Q: The target is a DUF2188 domain-containing protein from Actinomycetes: MPGRPDPAGTSEGPAGGAAADAPWTWRYETADGHVTGHSETFDSQSDAETWLGTEFEDLLEHGVDKVTLLEGERVAYGMSLHES

The starting antibody Fv, numbered sequentially along each chain, is: VH: QVQLQESGAELMKPGASVKLSCKTSGYTFTKYFIEWLKQRPGHGLEWVGEITPKNGLTKYNEKFKGRATFTADTSSNMAYMQLSSLTTEDSAIYYCARAEIDSIRGMDYWGQGTSVTVSS VL: DIVMTQSPSSLSVSAGEKVTLSCKSSQSLLLFVKNLNFLAWYQQKPGQAPKLLIYGASTRYSGVPDRFTGSGSGTDFTLTISSVQAEDLAVYYCQNYHDTPYTFGAGTKLELK

Predicted starting complex, target first:
């Protein structure tokens, strides 16, 4: 399953802090650091993480090596999809 | 050598504002979060929040929202925390620490701490 | 907020003894997809900043002596010091770093007899 393209109309990410709830997304990356796409949006970190648990094998098969969890534009963390 | 050097002790009055600094060296500043922590004597550690120096985005503990403000200057490798409307409950040691953005690790280097005393 | 509960609050032991410190979180810190726990342990000696000992519940940070062992998963975590040394006099904190706000336990104070 290919990575999702960036959703249209998401360029208005929050400037940080308290203004509005930002959606949670995964950013897809190759081992050399190239961004290849983004997931759909999620209402919570937990939802994003649960979704990743069901999708990570498909992401690996489609060339995604690393994912970065975002709250809007803020990075929460990044991790490799490969074993240790 | 990785180093986070914090500014010196502050003696403050209630209602004032204080700005603390954290000078970093020995590593790539934009690859790490800067975390701010509060430690009151006998009360353990409390997370104030974090800044992502590369883009200036912040996340605050709700307990400090509206009073704490983080900034970072990537040209000087400096991070700052301003805390306003001080009360005696703000008397504490404040730490800056780093956490690597692209890994799932804890806060591996800490500053030496800045003592803030708020007294009437 | 995730509450981190540490026990005991303090203990006093002789050098060379094995000690076990408990940390419990009010919610799971486990990321199932990688079997990773967002749990860290810190040591704070008197007058010093905390130092990272363990991350990922069980991974020893560089330079940490192998007498320090982290274990547990989900909501129940343990720090074991296999043979306490004089320099281990400190307060030990566990930390949630999964959900913001990141939260710490109240600490376990280790004293040597």

A: All structures and binding outcomes here are computer predictions, not measurements.

Q: What comes of light-chain V33S and F38I, both in CDR-L1?

A: The modelled interaction gets much weaker, with no reliable pose. Val33 rests against the target's helical Leu52, Gly53 and Phe56, and Phe38 against its Tyr77. Losing both a nonpolar side chain and an aromatic ring probably undermines this hydrophobic patch.

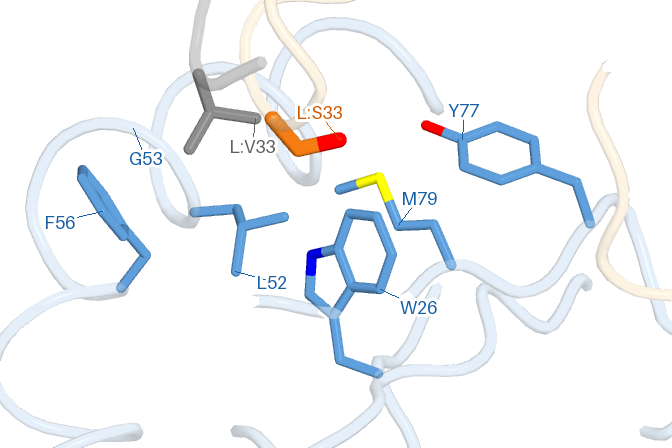
Light-chain V33S overlaid on the parent's pose, with the old side chain gray, the new orange, and target residues including Leu52, Gly53 and Phe56 blue. These views use one predicted model apiece and draw its polar contacts as dashes; a bond that most other predictions lack is treated as absent in the text.

Q: And heavy-chain I101Y in CDR-H3 with light-chain F38M?

A: They are predicted to be very damaging, leaving the placement uncertain. Ile101 touches target Val75 and makes a backbone hydrogen bond with target Gly78. Tyrosine may crowd that strand, while methionine removes the ring beside target Tyr77.

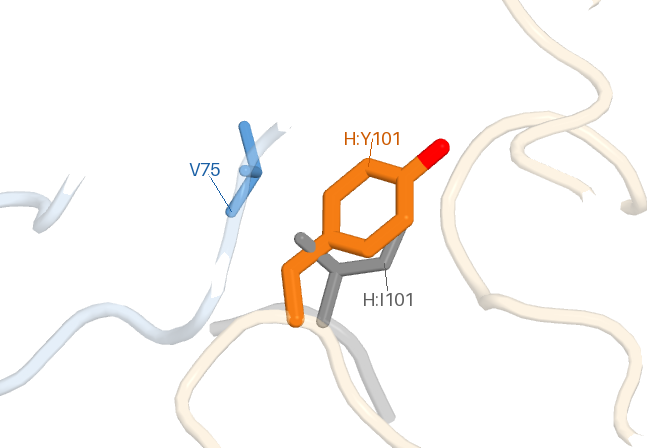
Heavy-chain I101Y overlaid on the parent's pose, near target Val75.

Q: How about heavy-chain F33V in CDR-H1 and light-chain H98K in CDR-L3?

A: This variant is far inferior by the score and has no dependable pose. Phe33 covers target Val75, and His98 hydrogen-bonds to target Gln45 and Glu49. Valine may fall short, or lysine, despite its suitable charge, may miss histidine's geometry.

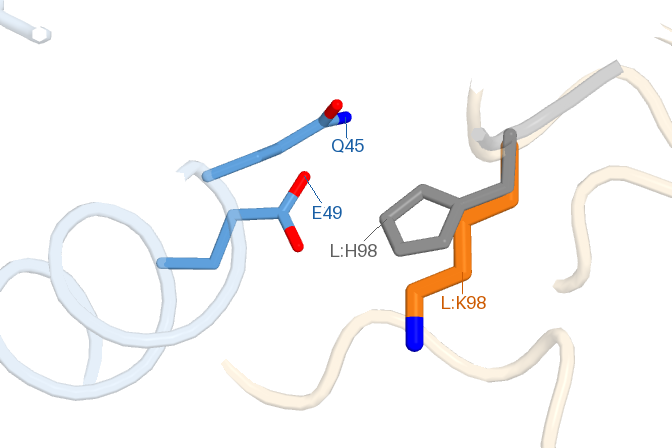
Light-chain H98K overlaid on the parent's pose, near target Gln45 and Glu49.

Q: What follows from heavy-chain T52I in CDR-H2 and I104P in CDR-H3?

A: The pair is predicted to be tolerated, without a gain, so the parent sequence stays. Ile52 adds a contact with target Val75, while Pro104 keeps target Tyr77 but loses Met79. The pose shifts, and heavy-chain Leu57 leaves target Arg74. Gains and losses may cancel.

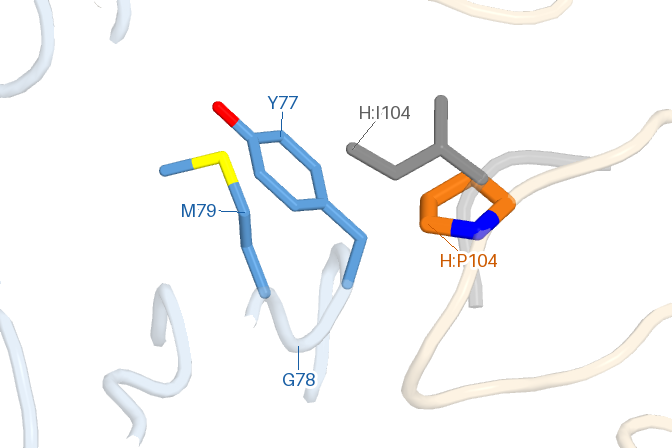
Heavy-chain I104P near target Tyr77, Gly78 and Met79.

Q: What about heavy-chain K59R in CDR-H2 with light-chain K34N in CDR-L1?

A: They are expected to reduce affinity sharply, and no convincing pose emerges. Lys59 forms a salt bridge with target Glu71 beside the like-charged Arg74, where arginine might fit poorly. Lys34 lies along target Met79 and hydrogen-bonds to the backbone of Ser80 and His82, a reach asparagine probably lacks.

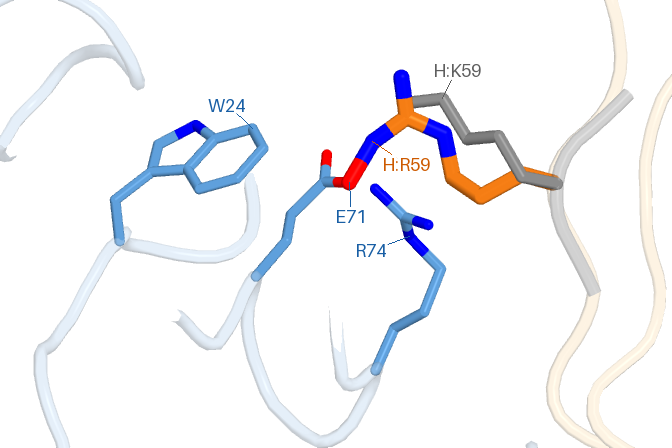
Heavy-chain K59R near target Trp24, Glu71 and Arg74.

Q: And heavy-chain N55Y in CDR-H2 with light-chain V33I?

A: The modelled interaction gets weaker. Asn55 grazes target Glu73, whereas Tyr55 finds no stable partner. Ile33 keeps target Leu52 and Phe56 but loses Gly53. Heavy-chain Leu57 also leaves target Arg74, and heavy-chain Ile104 leaves target Tyr77 and Met79, so the added bulk may disturb the wider fit.

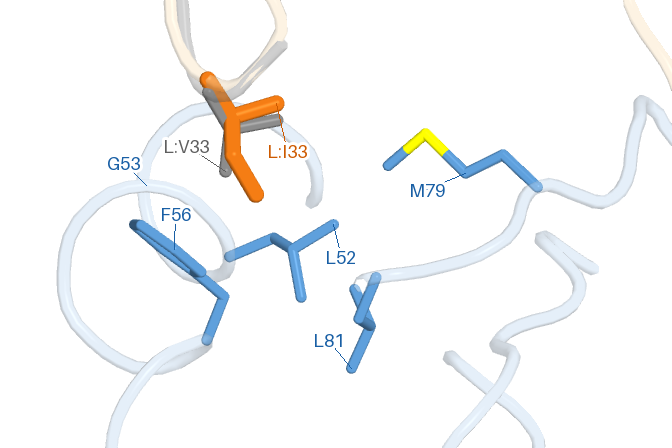
Light-chain V33I near target Leu52, Gly53 and Phe56.

Q: How do heavy-chain L57K in CDR-H2 and light-chain D99I in CDR-L3 fare?

A: They are predicted to be advantageous, and both enter the parent sequence. Lys57 keeps leucine's contacts with target Glu73 and Arg74 and adds a salt bridge to Glu73, whose backbone now hydrogen-bonds with heavy-chain Asn55. Ile99 settles against target Gln45, which aspartate only brushes. Either change could account for the gain.

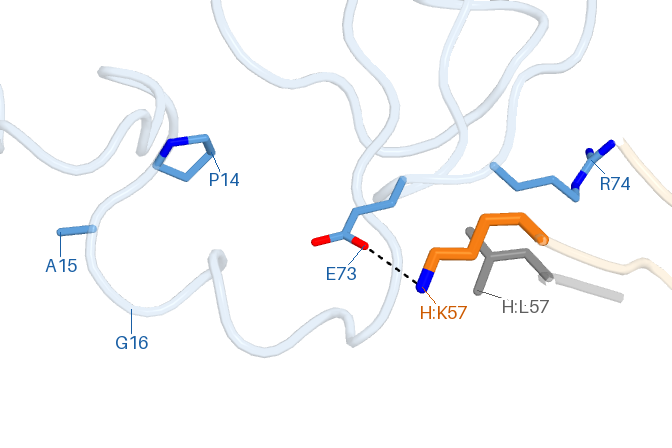
Heavy-chain L57K near target Glu73 and Arg74.

Q: What happens with heavy-chain I104L and light-chain L31K in CDR-L1?

A: The modelled interaction weakens greatly, and the pose is unresolved. Ile104 contacts target Tyr77 and Met79, and Leu31 contacts target Glu49 and Met79. Lysine could pair with the glutamate, but its charge may sit badly beside methionine. This step alone cannot separate the two changes.

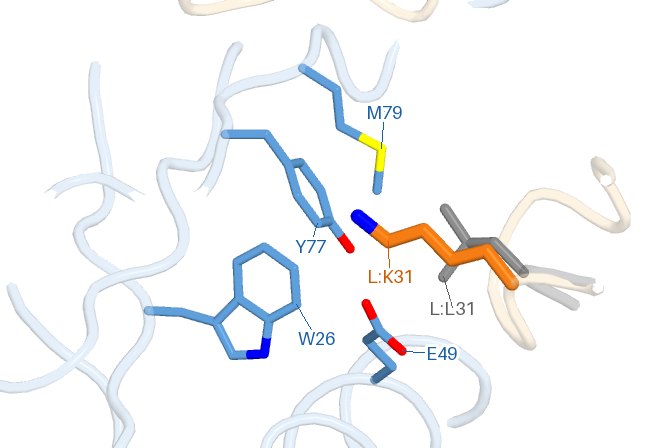
Light-chain L31K overlaid on the parent's pose, near target Glu49 and Met79.

Q: And heavy-chain D102G in CDR-H3 with light-chain L31G?

A: A large drop in affinity is expected, with no trustworthy pose. The glycines remove Asp102's salt bridge to target Lys66 and Leu31's packing against target Glu49 and Met79. They may also loosen both loops.

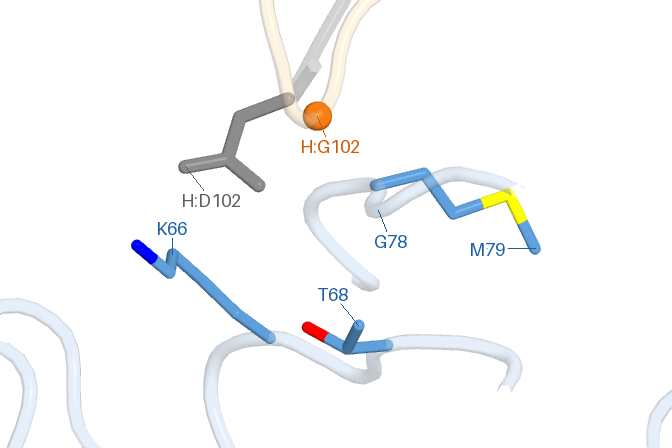
Heavy-chain D102G overlaid on the parent's pose, near target Lys66 and Gly78.

Q: What about heavy-chain I104L with light-chain Y102F in CDR-L3?

A: The result is superior by the score, and the parent sequence takes both changes. Leu104 retains target Tyr77 and Met79, while Phe102 loses tyrosine's faint touch on target Ala76. These contacts do not explain the gain. Leucine's acceptability here does point to L31K as the likelier problem earlier.

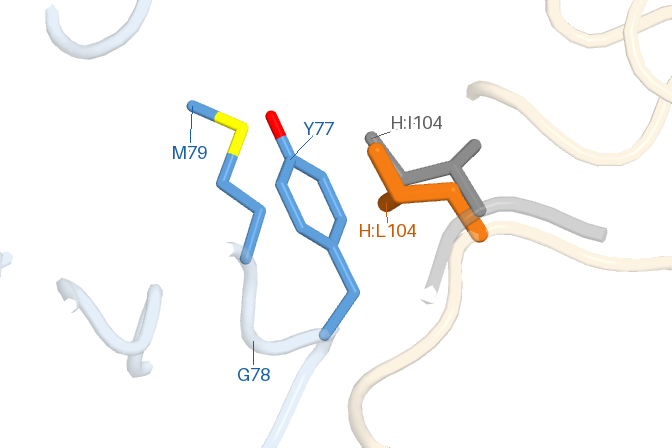
Heavy-chain I104L near target Tyr77, Gly78 and Met79.

Q: What do heavy-chain I34M in CDR-H1 and R105E in CDR-H3 do?

A: The modelled interaction is about unchanged, and neither is kept. Neither position holds a lasting target contact before or after, which may be why even a charge reversal matters little.

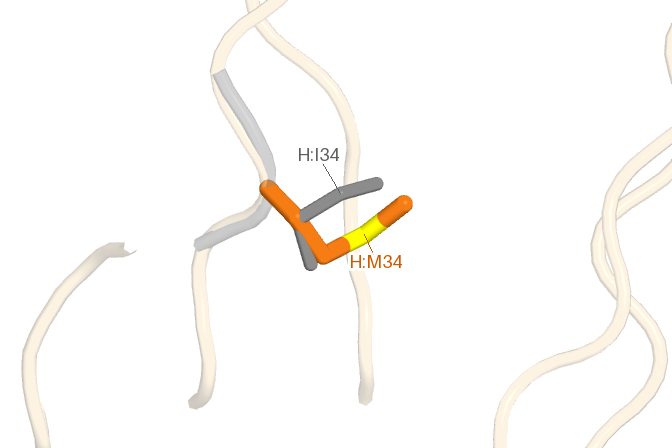
Heavy-chain I34M, with no target residue close enough to draw.

Q: And heavy-chain A99Q in CDR-H3 with light-chain Y61Q in CDR-L2?

A: Predicted affinity holds roughly level, so the parent sequence stands. Old and new side chains alike lack steady target contacts. Elsewhere, light-chain Val33 trades target Gly53 for Met79, apparently an even exchange.

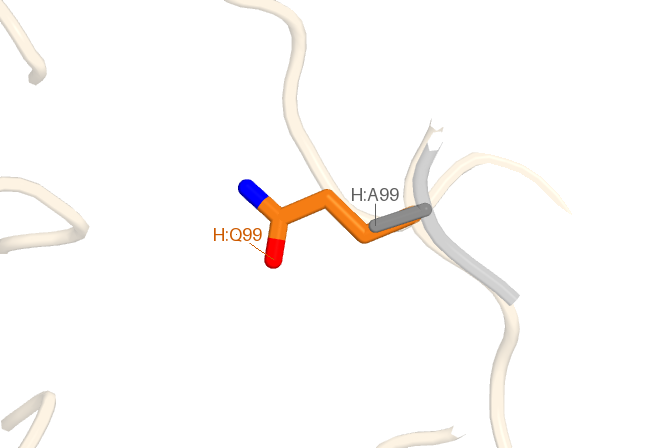
Heavy-chain A99Q, with no target residue within drawing range.

Q: How about heavy-chain F33I with S103T in CDR-H3?

A: This pair is inferior by the score. Ile33 only skims target Val75 and Ala76, whereas phenylalanine sits against Val75. Thr103, like serine, just brushes target Gly78. Although heavy-chain Ile101 regains contact with Val75, the missing ring is the likelier cause, consistent with the variant carrying F33V.

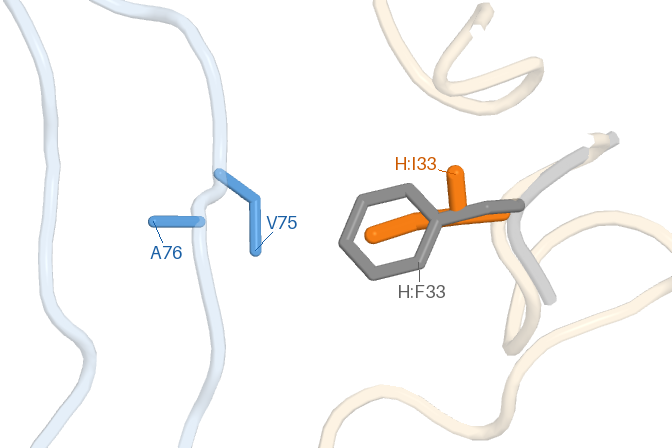
Heavy-chain F33I near target Val75 and Ala76.

Q: What results from heavy-chain D102G with S103Y?

A: They are predicted to be highly damaging. Gly102 loses the salt bridge to target Lys66, and Tyr103 makes no stable contact. The pose shifts, breaking the hydrogen bonds from heavy-chain Asn55 and Ile101 to the target backbone. New packing against target Glu71, Val75 and Tyr77 seems not to compensate. Both variants with D102G fare badly, suggesting that the aspartate matters, though neither isolates it.

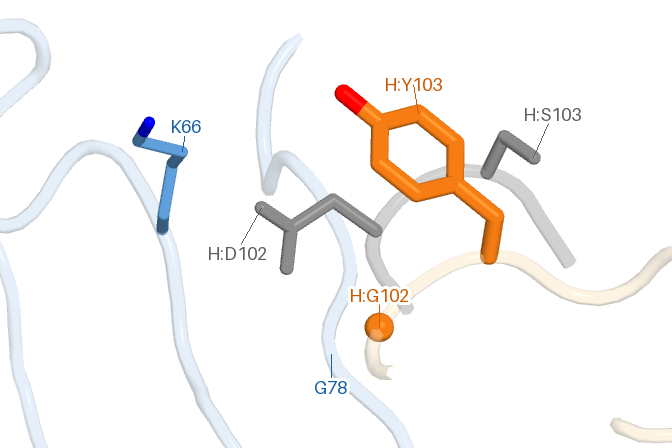
Heavy-chain D102G and S103Y near target Lys66 and Gly78.

Q: And light-chain L31H with F38M?

A: The modelled interaction becomes far weaker, without a credible pose. Histidine puts a polar ring where leucine meets target Met79, and methionine replaces the aromatic partner of target Tyr77. Every variant altering either position does poorly, though always with another change present.

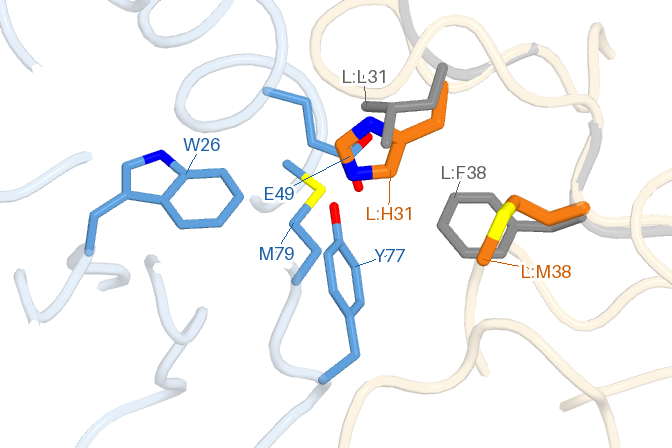
Light-chain L31H and F38M overlaid on the parent's pose, near target Glu49, Tyr77 and Met79.

Q: What about heavy-chain K57Y with light-chain I99D?

A: They are expected to reduce affinity. Tyr57 still lies against target Glu73 and Arg74, but a hydrogen bond replaces the salt bridge, and heavy-chain Asn55 loses its bond to the Glu73 backbone. Asp99 scarcely reaches target Gln45. Heavy-chain Asp102 gains contact with target Gly78, which apparently cannot offset these losses.

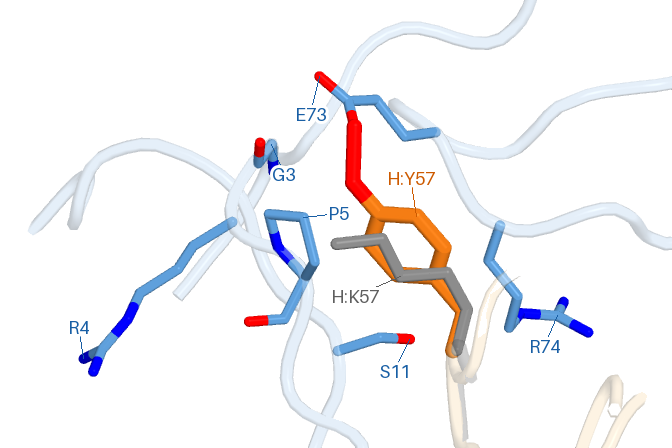
Heavy-chain K57Y, with the parent overlaid on the new pose, near target Glu73 and Arg74.

Q: Which design is best overall?

A: The one carrying heavy-chain L57K and I104L with light-chain D99I and Y102F. It has a confidently modelled interface and is predicted to bind better than the start: VH: QVQLQESGAELMKPGASVKLSCKTSGYTFTKYFIEWLKQRPGHGLEWVGEITPKNGKTKYNEKFKGRATFTADTSSNMAYMQLSSLTTEDSAIYYCARAEIDSLRGMDYWGQGTSVTVSS VL: DIVMTQSPSSLSVSAGEKVTLSCKSSQSLLLFVKNLNFLAWYQQKPGQAPKLLIYGASTRYSGVPDRFTGSGSGTDFTLTISSVQAEDLAVYYCQNYHITPFTFGAGTKLELK

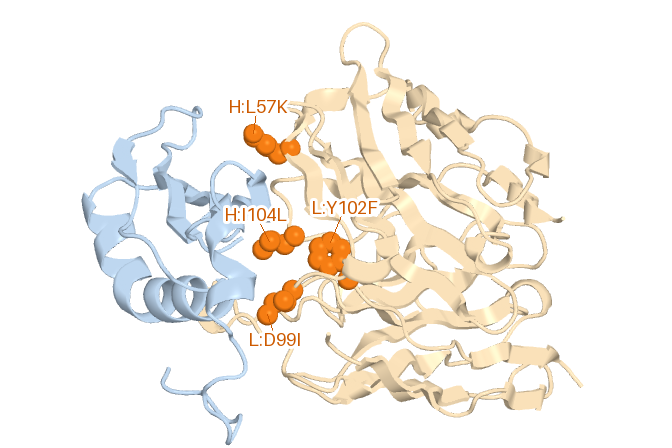
The final complex, with the target pale blue, the binder pale orange and the changed side chains as orange spheres.

Q: What does this target want from a binder?

A: The predictions favor hydrophobic cover for its strand and helix: aromatic rings at heavy-chain 33 for target Val75 and light-chain 38 for target Tyr77, leucines at heavy-chain 104 and light-chain 31 around target Met79, and a compact valine at light-chain 33 for target Leu52 and Phe56.

Around that patch they favor complementary charges, with heavy-chain Glu50, Lys57, Lys59 and Asp102 facing target Arg74, Glu73, Glu71 and Lys66, respectively. Heavy-chain Asn55 and Ile101 and light-chain Lys34 supply hydrogen bonds to the target backbone. Light-chain His98 bonds to target Gln45 and Glu49, with light-chain Ile99 resting against Gln45.

They argue against removing the aromatic rings, putting polar residues or glycine into the hydrophobic patch, giving up salt bridges, and adding tyrosine's bulk at heavy-chain 55, 101 or 103. Because the changes come in pairs, each single-position preference remains an inference.